# Antibody Fv design against a four-helix bundle protein from Anaerolineales

Target sequence: MDKKAFQNRTKQLALRIIKLAEALPPGRTGDIIGRQIVRSATSVGANYRAACRAKSPADFLNKLKIVEEEADETLYWLELIVEAELLSETRLSEIISETNEIVAMTVAAIKTQKRKQK

Starting Fv, with VH and VL each numbered sequentially: VH: QVQLVQSGAEVKKPGASVKVSCRASGYTSTSRRLSWVRQAPGQGLEWMGWINTASGSTDYSQKLQGRVTMTTDTSTNTVYMELRTLQSDDTAVYYCARFLIYYGSGSNPTETIVWGQGTTVTVSS VL: DVVMTQSPLSLPVTLGQPASISCRSSQSLLDVDGDNFLNWFQQGPGQSPRRLIYKASKRDSGVPDRFSGSGSGTDFTLKISRVEAEDVGVYYCMQDFDVRETFGGGTKVEIK

The two are predicted to dock like this:
Amino acid sequence: MDKKAFQNRTKQLALRIIKLAEALPPGRTGDIIGRQIVRSATSVGANYRAACRAKSPADFLNKLKIVEEEADETLYWLELIVEAELLSETRLSEIISETNEIVAMTVAAIKTQKRKQK
Amino acid sequence: QVQLVQSGAEVKKPGASVKVSCRASGYTSTSRRLSWVRQAPGQGLEWMGWINTASGSTDYSQKLQGRVTMTTDTSTNTVYMELRTLQSDDTAVYYCARFLIYYGSGSNPTETIVWGQGTTVTVSS
Amino acid sequence: DVVMTQSPLSLPVTLGQPASISCRSSQSLLDVDGDNFLNWFQQGPGQSPRRLIYKASKRDSGVPDRFSGSGSGTDFTLKISRVEAEDVGVYYCMQDFDVRETFGGGTKVEIK
């Protein structure tokens, strides 16, 4: 996995999620979900950037696990937006697919790192 | 590929109900909407509503609210649309359709728009 | 609900000539990412509808390049650069911007 490319990719995810949060219907549910998804999505990129500056292989692995957790949480909020019918599913299909792929790439990176430390 | 297979044609009398099935094949479980659209002879497409096959949530057109019920049976990947209190102007071809654009893994989106073959419902006295 | 208005209702065309169909929505279909959630469908006699265009301008898989879509916001156009005999049928615009999908009234394309 190209670290520079993935840093950019996770930043772009965060920027798209920030825009998405602005499109949520006004009201309690939209406000709450919007705050939650922005927090988790921006944390994906922030933690991956920290992982790229890790001081050891063990530190890198630990930070990758945080990236996975935040990416999976972001996916969960997207699923809730669809299932609660806050935005049309068609409008979310691309960002759901991208978030899924970021989760999958992070899981693969964790597995690779675990093999290196054995 | 995703396929939607509908139940066969039906002939009904006014006041009866009809239950049309739509079975999906060729996809894995994801939260996806299934829409129902009908077309009276010589007329355009009329959106009836949708069901979310994961949650069971529905939304119906105002015209049909109270007469239509959509349900799902996840064990058979089948959605049912029941229209009650049939009248002659309910004579139409009834389609189930999936309008979701599914973006597969990688950078290249894979689009999947699928219509069922249609179910002719004739309401006559 | 988002009201979709198509024109013309009927479009007789000569084989090999261009055709143009207009669709207008009662509200903007442009989302925050710059995508317009407008689709074009073609329905031949006795057949299920087939999608031609999604996101206003993108051709669906297997759709000939003589079909093109354009427009943004509330005004959209489907063009057929050279009409062929198999292009006969009714064309519908449909929006999937809103949670309630709605269709235009249709445009019947006929060879004259």

All structures and changes in binding described here come from prediction rather than measurement.

## VH Y103K and VL D33E

Together, VH Y103K and VL D33E are predicted to strengthen binding. In CDR-L1, D33 only grazes target R16 and K19, whereas the longer glutamate packs against R16 and forms a salt bridge. In CDR-H3, K103 gives up the tyrosine's packing on target S93, which VH Y102 takes over. VL D96 gains a hydrogen bond to target T90 as VH I101 leaves it. The salt bridge is a plausible source of the gain, though neither edit is isolated. Both carry forward.

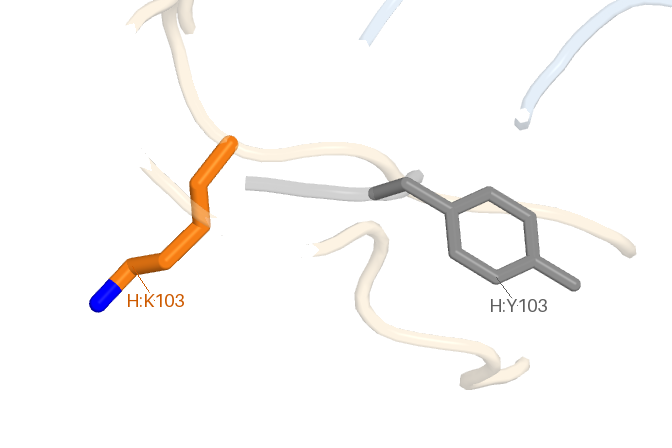
VH Y103K, with the old binder laid onto the new pose, the old side chain gray and the new orange; target residues, blue in these close-ups, are too distant to appear. These views use one predicted model apiece and draw its polar contacts as dashes; the text counts only contacts that most of the models share.

## VH K103Y and G104L

With VH K103Y and G104L, computed binding goes down relative to the best design so far. Neither original CDR-H3 residue has a steady contact. The tyrosine now packs on target S97 and the leucine brushes target N100, so the contacts do not explain the decline. The pair is dropped.

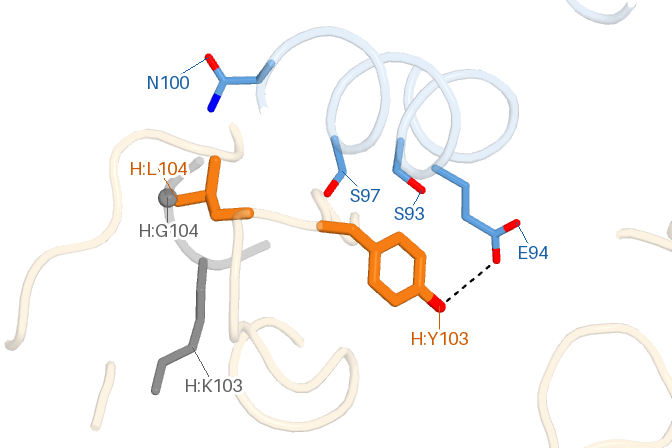
VH K103Y and G104L near target S93, E94, S97 and N100, with the old binder laid onto the new pose.

## VH F99K and VL V99I

The candidate carrying VH F99K and VL V99I is a poorer predicted binder. In CDR-H3, lysine hydrogen-bonds to target T90, where phenylalanine had no steady contact. In CDR-L3, isoleucine keeps the packing on target S88 but exchanges L87 for E85. Meanwhile, VL D96 loses its hydrogen bond to T90 and VH Y102 leaves target S93, which may outweigh the new bond. The candidate is set aside.

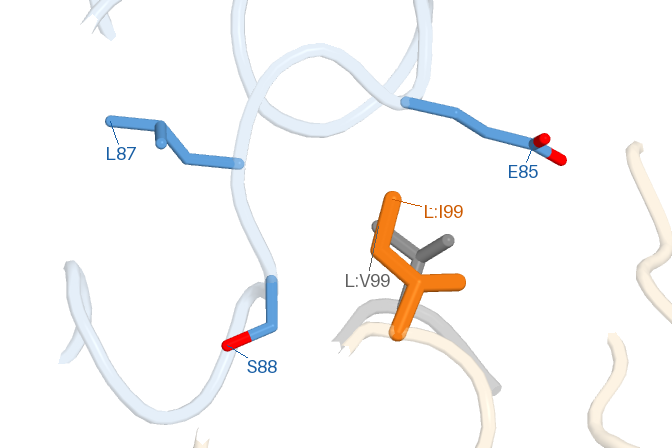
VL V99I beside target E85, L87 and S88.

## VH S107M and P109A, VL D35S and F97L

Combining VH S107M and P109A with VL D35S and F97L is predicted to weaken binding greatly. No reliable pose emerges, so the new contacts are unknown. The two CDR-H3 positions had no steady contacts, and D35 in CDR-L1 lay near the like-charged target E94. F97 in CDR-L3 packed on target R91 and bonded through its backbone to S88. Losing that ring, or the loop rigidity of proline, could contribute. None is kept.

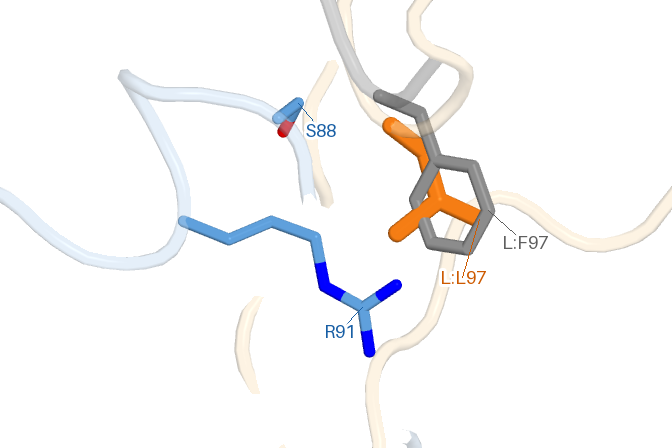
VL F97L with target S88 and R91.

## VH G106L and VL F97W

VH G106L with VL F97W is predicted to be harmful. Tryptophan preserves both the backbone bond to target S88 and the packing on R91, while leucine gives CDR-H3 only a glancing contact with target I96. No lost contact accounts for the result, although replacing a flexible glycine might strain the loop. Both edits are discarded.

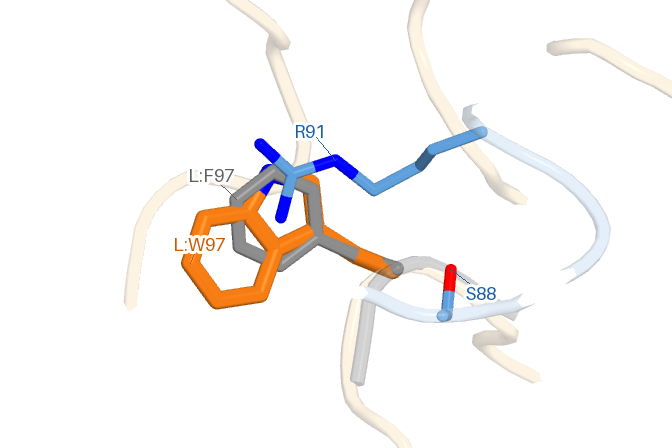
VL F97W against target S88 and R91.

## VH R33Y, S57P and S107R, VL D96T

Computed binding falls with VH R33Y, S57P and S107R plus VL D96T. In CDR-H1, R33 barely reached target E89, whereas tyrosine packs on E89 and V82 and bonds to the V82 backbone. Positions 57 in CDR-H2 and 107 in CDR-H3 remain without steady contacts. In CDR-L3, threonine retains the backbone bond to target S88 and the packing on T90, but loses aspartate's hydrogen bond to T90, a possible cost. The set is not retained.

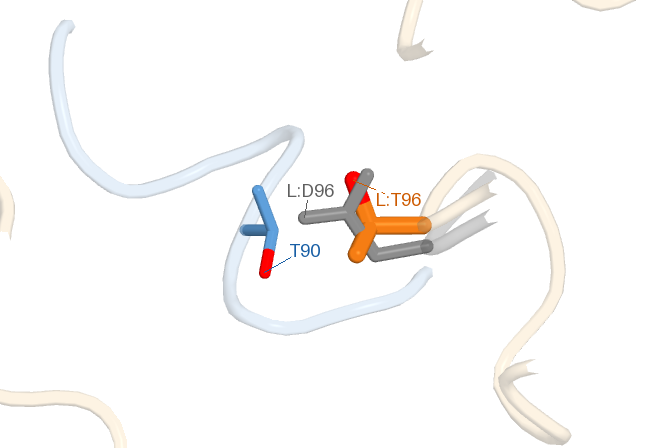
VL D96T next to target T90.

## VH S105M and VL F37D

VH S105M and VL F37D give a much poorer predicted binder, whose placement on the target is uncertain. S105 in CDR-H3 only skimmed target E101, but F37 in CDR-L1 packed on target T90 and R91. Exchanging that broad ring for a small charged group is the likelier cause, though it is not tested alone. Neither edit stays.

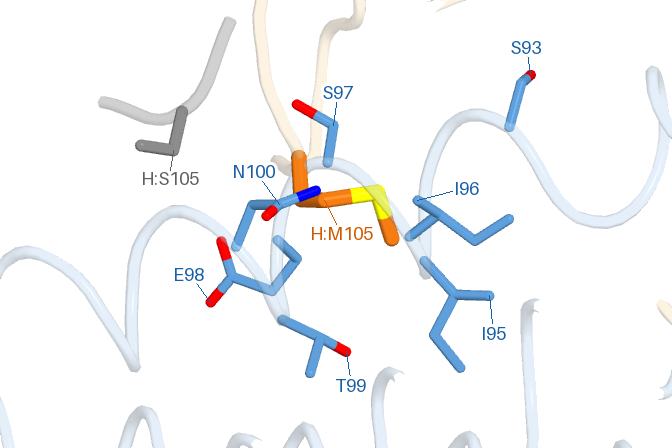
VH S105M, laid onto the earlier design's pose, near target S93, I96, S97, N100 and their neighbours.

## VH F99K, K103Y and N108S, VL V99I

When VH F99K, K103Y and N108S are combined with VL V99I, computed binding goes up. K99 again bonds to target T90. Unlike the lysine it replaces, Y103 engages the helix, its ring packing on target S93, I96 and S97 while it hydrogen-bonds to E89. VH position 108 still has no steady contact, and VL I99 touches the target loop more lightly than valine did.

Elsewhere, VH N52 bonds to target E85, VH E111 bonds to T90 and VH P109 packs on S93. VH Y102 loses its packing and VL D96 its hydrogen bonds. Three of these edits appeared in poorer candidates, so their value seems to depend on context, perhaps on how CDR-H3 settles. All four enter the best design so far.

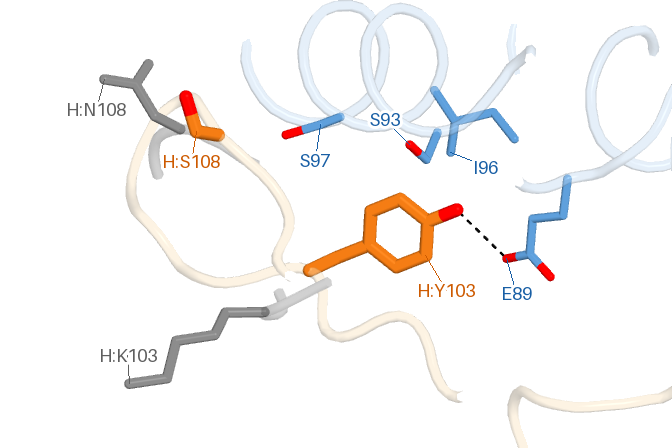
VH K103Y and N108S with target E89, S93, I96 and S97.

## VH R33M and E111D, VL K58R and F97H

The set of VH R33M and E111D with VL K58R and F97H is predicted to weaken binding. R33 by now forms a salt bridge with target E85, which methionine reduces to packing. In CDR-H3, the shorter D111 loses glutamate's hydrogen bond and packing on target T90. These losses appear to outweigh the salt bridge to target E94 that R58 makes from CDR-L2, where lysine hardly touched. H97 preserves the packing and backbone bond, both now on target R91. The edits are dropped.

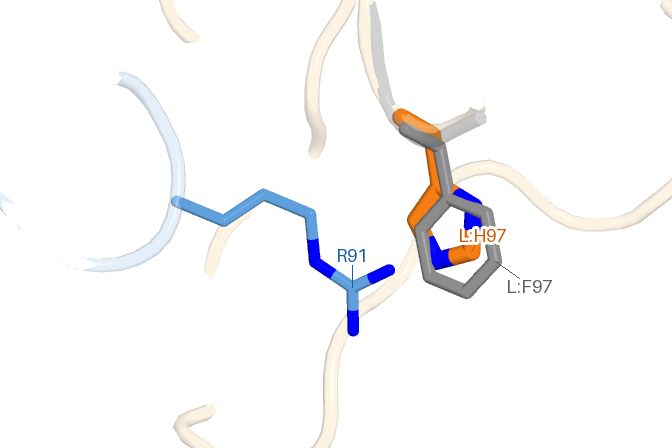
VL F97H beside target R91.

## VH R33H, S107N and P109V, VL F97E

A poorer predicted binder results from VH R33H, S107N and P109V with VL F97E. Histidine replaces the salt bridge to target E85 with a hydrogen bond and packing. Proline covered target S93, E94 and S97, but valine reaches only S93, and E97 trades packing on target R91 for a salt bridge. N107 turns light contact into hydrogen bonds with target S97 and E98, while VH R32 pairs with target E89 and VH G106 bonds to E101. These polar gains apparently cannot repay the losses, and the candidate is set aside.

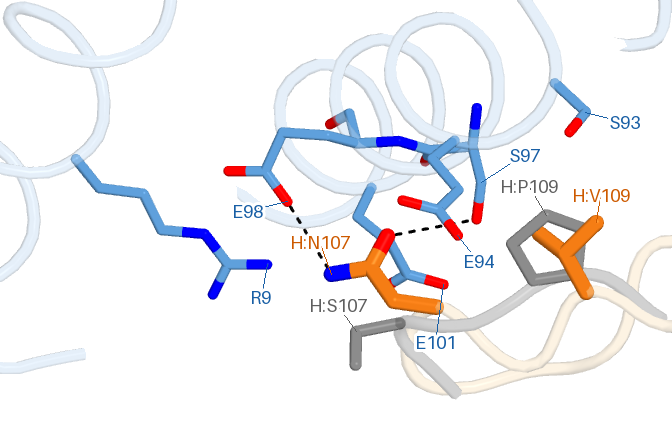
VH P109V and S107N with target R9, S93, E94, S97, E98 and E101.

## VH N52D and VL D31Y

Computed binding drops sharply with VH N52D and VL D31Y. In CDR-H2, aspartate loses asparagine's hydrogen bond to target E85, and the VH R33 salt bridge to E85 also disappears. A carboxylate placed near this glutamate probably repels it. In CDR-L1, Y31 packs on target R91, which D31 only grazed, but the pair is not kept.

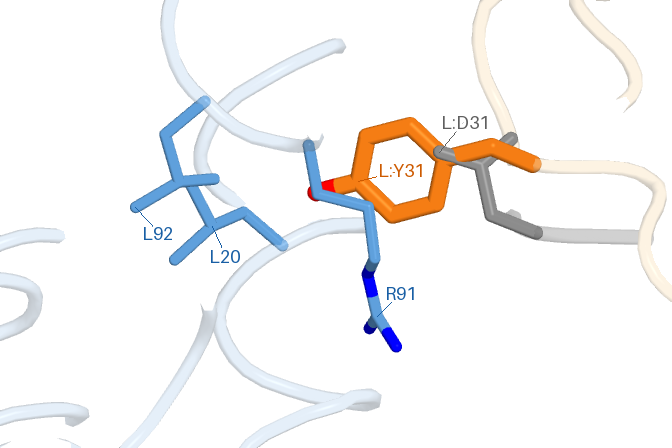
VL D31Y near target L20, R91 and L92.

## VH I101Y and Y103E

VH I101Y and Y103E together are predicted to be very harmful, and no dependable pose is found. I101 had packed on target E89 and S93, alongside Y103. Glutamate at 103 removes the ring that lay along the helix and could bring negative charge close to E89, a plausible but unconfirmed explanation. Both are discarded.

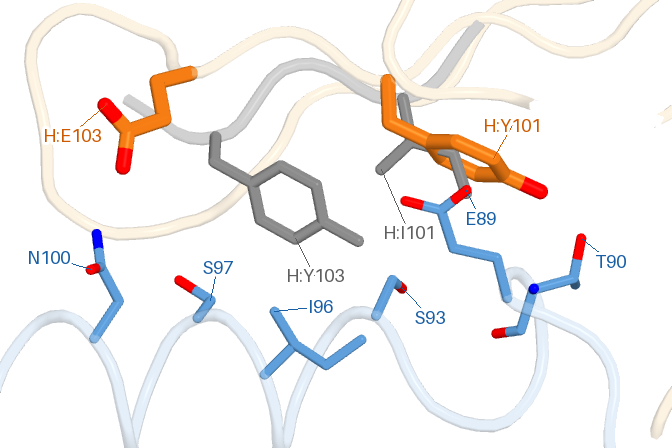
VH Y103E and I101Y, laid onto the earlier design's pose, near target E89, T90, S93, I96, S97 and N100.

## VH K99T and VL V32G

The edits VH K99T and VL V32G are predicted to weaken binding. Threonine scarcely reaches target T90, and the hydrogen bonds to it from both K99 and VH E111 vanish. In CDR-L1, valine packed on target K19 and A23, whereas glycine only brushes K19. Both replacements seem too short for these contacts, and neither is retained.

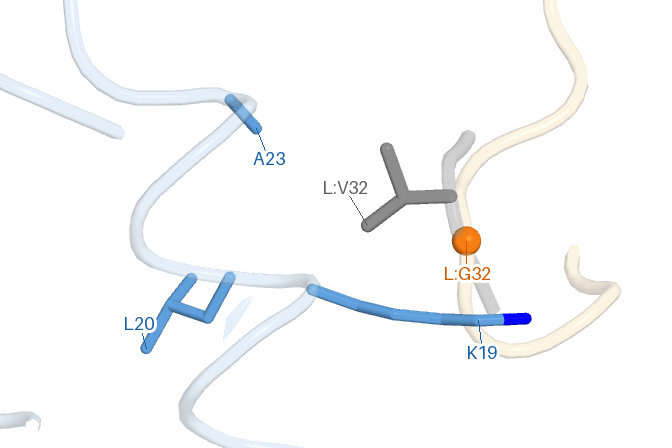
VL V32G with target K19, L20 and A23.

## VH I101Y, VL V32T, E33S and F97L

With VH I101Y and VL V32T, E33S and F97L, computed binding goes down. Y101 keeps isoleucine's packing and adds packing and hydrogen bonds at target T90, but VH E111 loses its bond there. T32 bonds to the target K19 backbone yet leaves A23. S33 forfeits the packing and salt bridge on target R16, and L97 still packs on target R91 without the backbone bond. The losses seem to dominate, even though VL D31 gains a salt bridge to R91. The set is dropped.

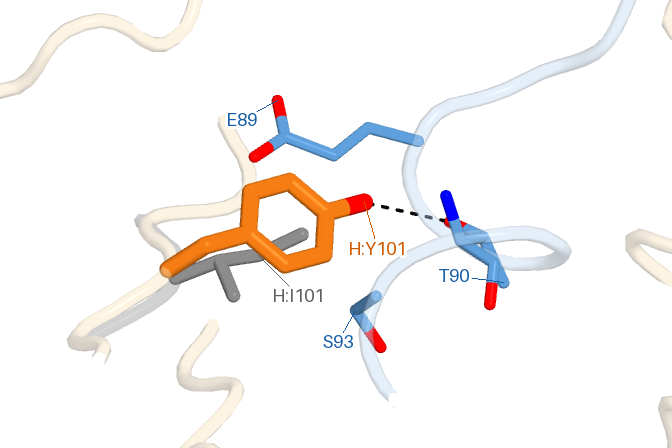
VH I101Y against target E89, T90 and S93.

## VH R33S, S107E and S108R, VL D31T

VH R33S, S107E and S108R with VL D31T make a far poorer predicted binder. R108 gains a salt bridge to target E94, while VH position 107 and VL position 31 still touch only lightly. Serine at VH 33, however, abandons target E85. CDR-L1 also loosens, with VL V32 leaving target A23 and VL E33 leaving R16. Losing anchors on both chains may explain the large decline. None carries forward.

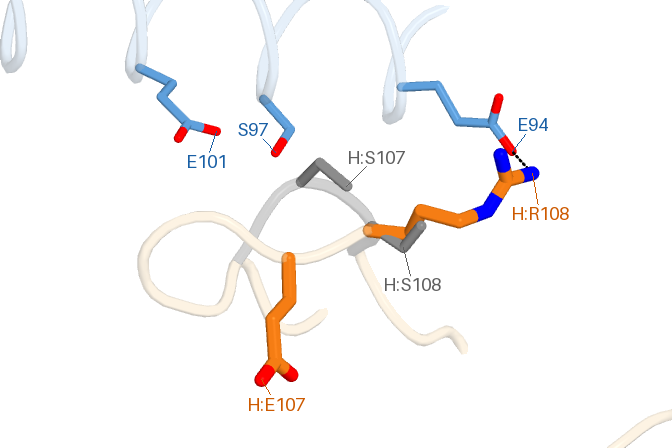
VH S107E and S108R near target E94, S97 and E101.

## VH R32K, S55T, G104L and S105R

The combination of VH R32K, S55T, G104L and S105R is predicted to be helpful. In CDR-H3, the long, positive R105 packs on target E101 and forms a salt bridge, where serine made only slight contact. L104 now grazes E101, the VH G106 backbone bonds to it, and VH Y103 adds packing on target E89. In CDR-H1, K32 keeps arginine's salt bridge to target E83 without its packing, and position 55 in CDR-H2 still has no steady contact. Engaging E101 is the likeliest benefit, although no edit is isolated. All four are kept.

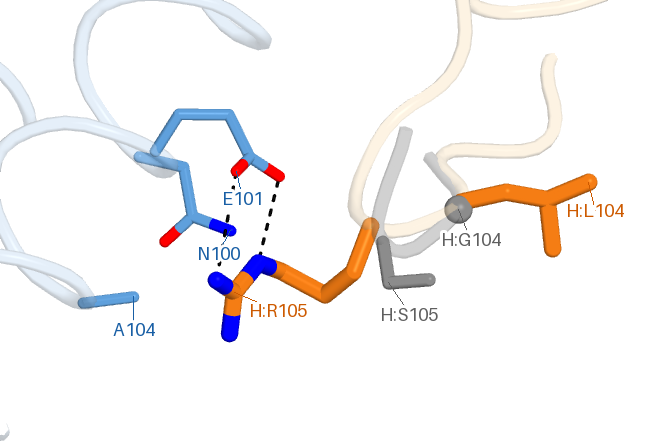
VH S105R and G104L with target N100, E101 and A104.

## The final design

This last candidate is the best overall, a far better predicted binder than the start, with a confidently modelled interface. It carries VH R32K, S55T, F99K, G104L, S105R and N108S, and VL D33E and V99I. VH 103 is tyrosine again.

Final sequence: VH: QVQLVQSGAEVKKPGASVKVSCRASGYTSTSKRLSWVRQAPGQGLEWMGWINTATGSTDYSQKLQGRVTMTTDTSTNTVYMELRTLQSDDTAVYYCARKLIYYLRGSSPTETIVWGQGTTVTVSS VL: DVVMTQSPLSLPVTLGQPASISCRSSQSLLDVEGDNFLNWFQQGPGQSPRRLIYKASKRDSGVPDRFSGSGSGTDFTLKISRVEAEDVGVYYCMQDFDIRETFGGGTKVEIK

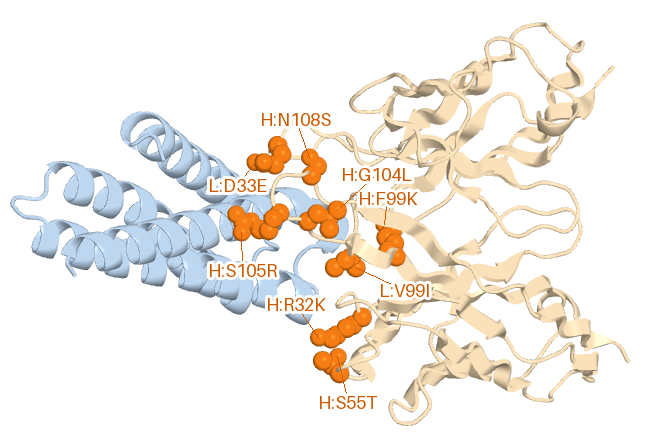
The final complex, with the target pale blue, the binder pale orange and side chains that differ from the start as orange spheres.

## What the target wants from a binder

The predictions favor long, charged side chains that complement the target: VH K32, R33 and R105 opposite target E83, E85 and E101, and VL E33 and K55 opposite target R16 and E94. Target E85 also takes a neutral hydrogen-bond donor, VH N52, and packing from VH W50 and VL I99. Target T90 suits polar side chains with enough reach, here VH K99 and E111.

Between these anchors, the models favor aromatic and nonpolar packing. VH I101, Y103 and P109 cover the target helix from E89 to S97, VL F37 and F97 flank target T90 and R91, and VL V32 rests on target K19 and A23.

The predictions argue against placing acids near target E85 or E89, shortening the anchoring side chains, and replacing the packing rings with charges. Every candidate that alters VH R33 or VL F97 is a poorer predicted binder, although always with other edits present. New contacts appear most useful when they leave the existing anchors intact.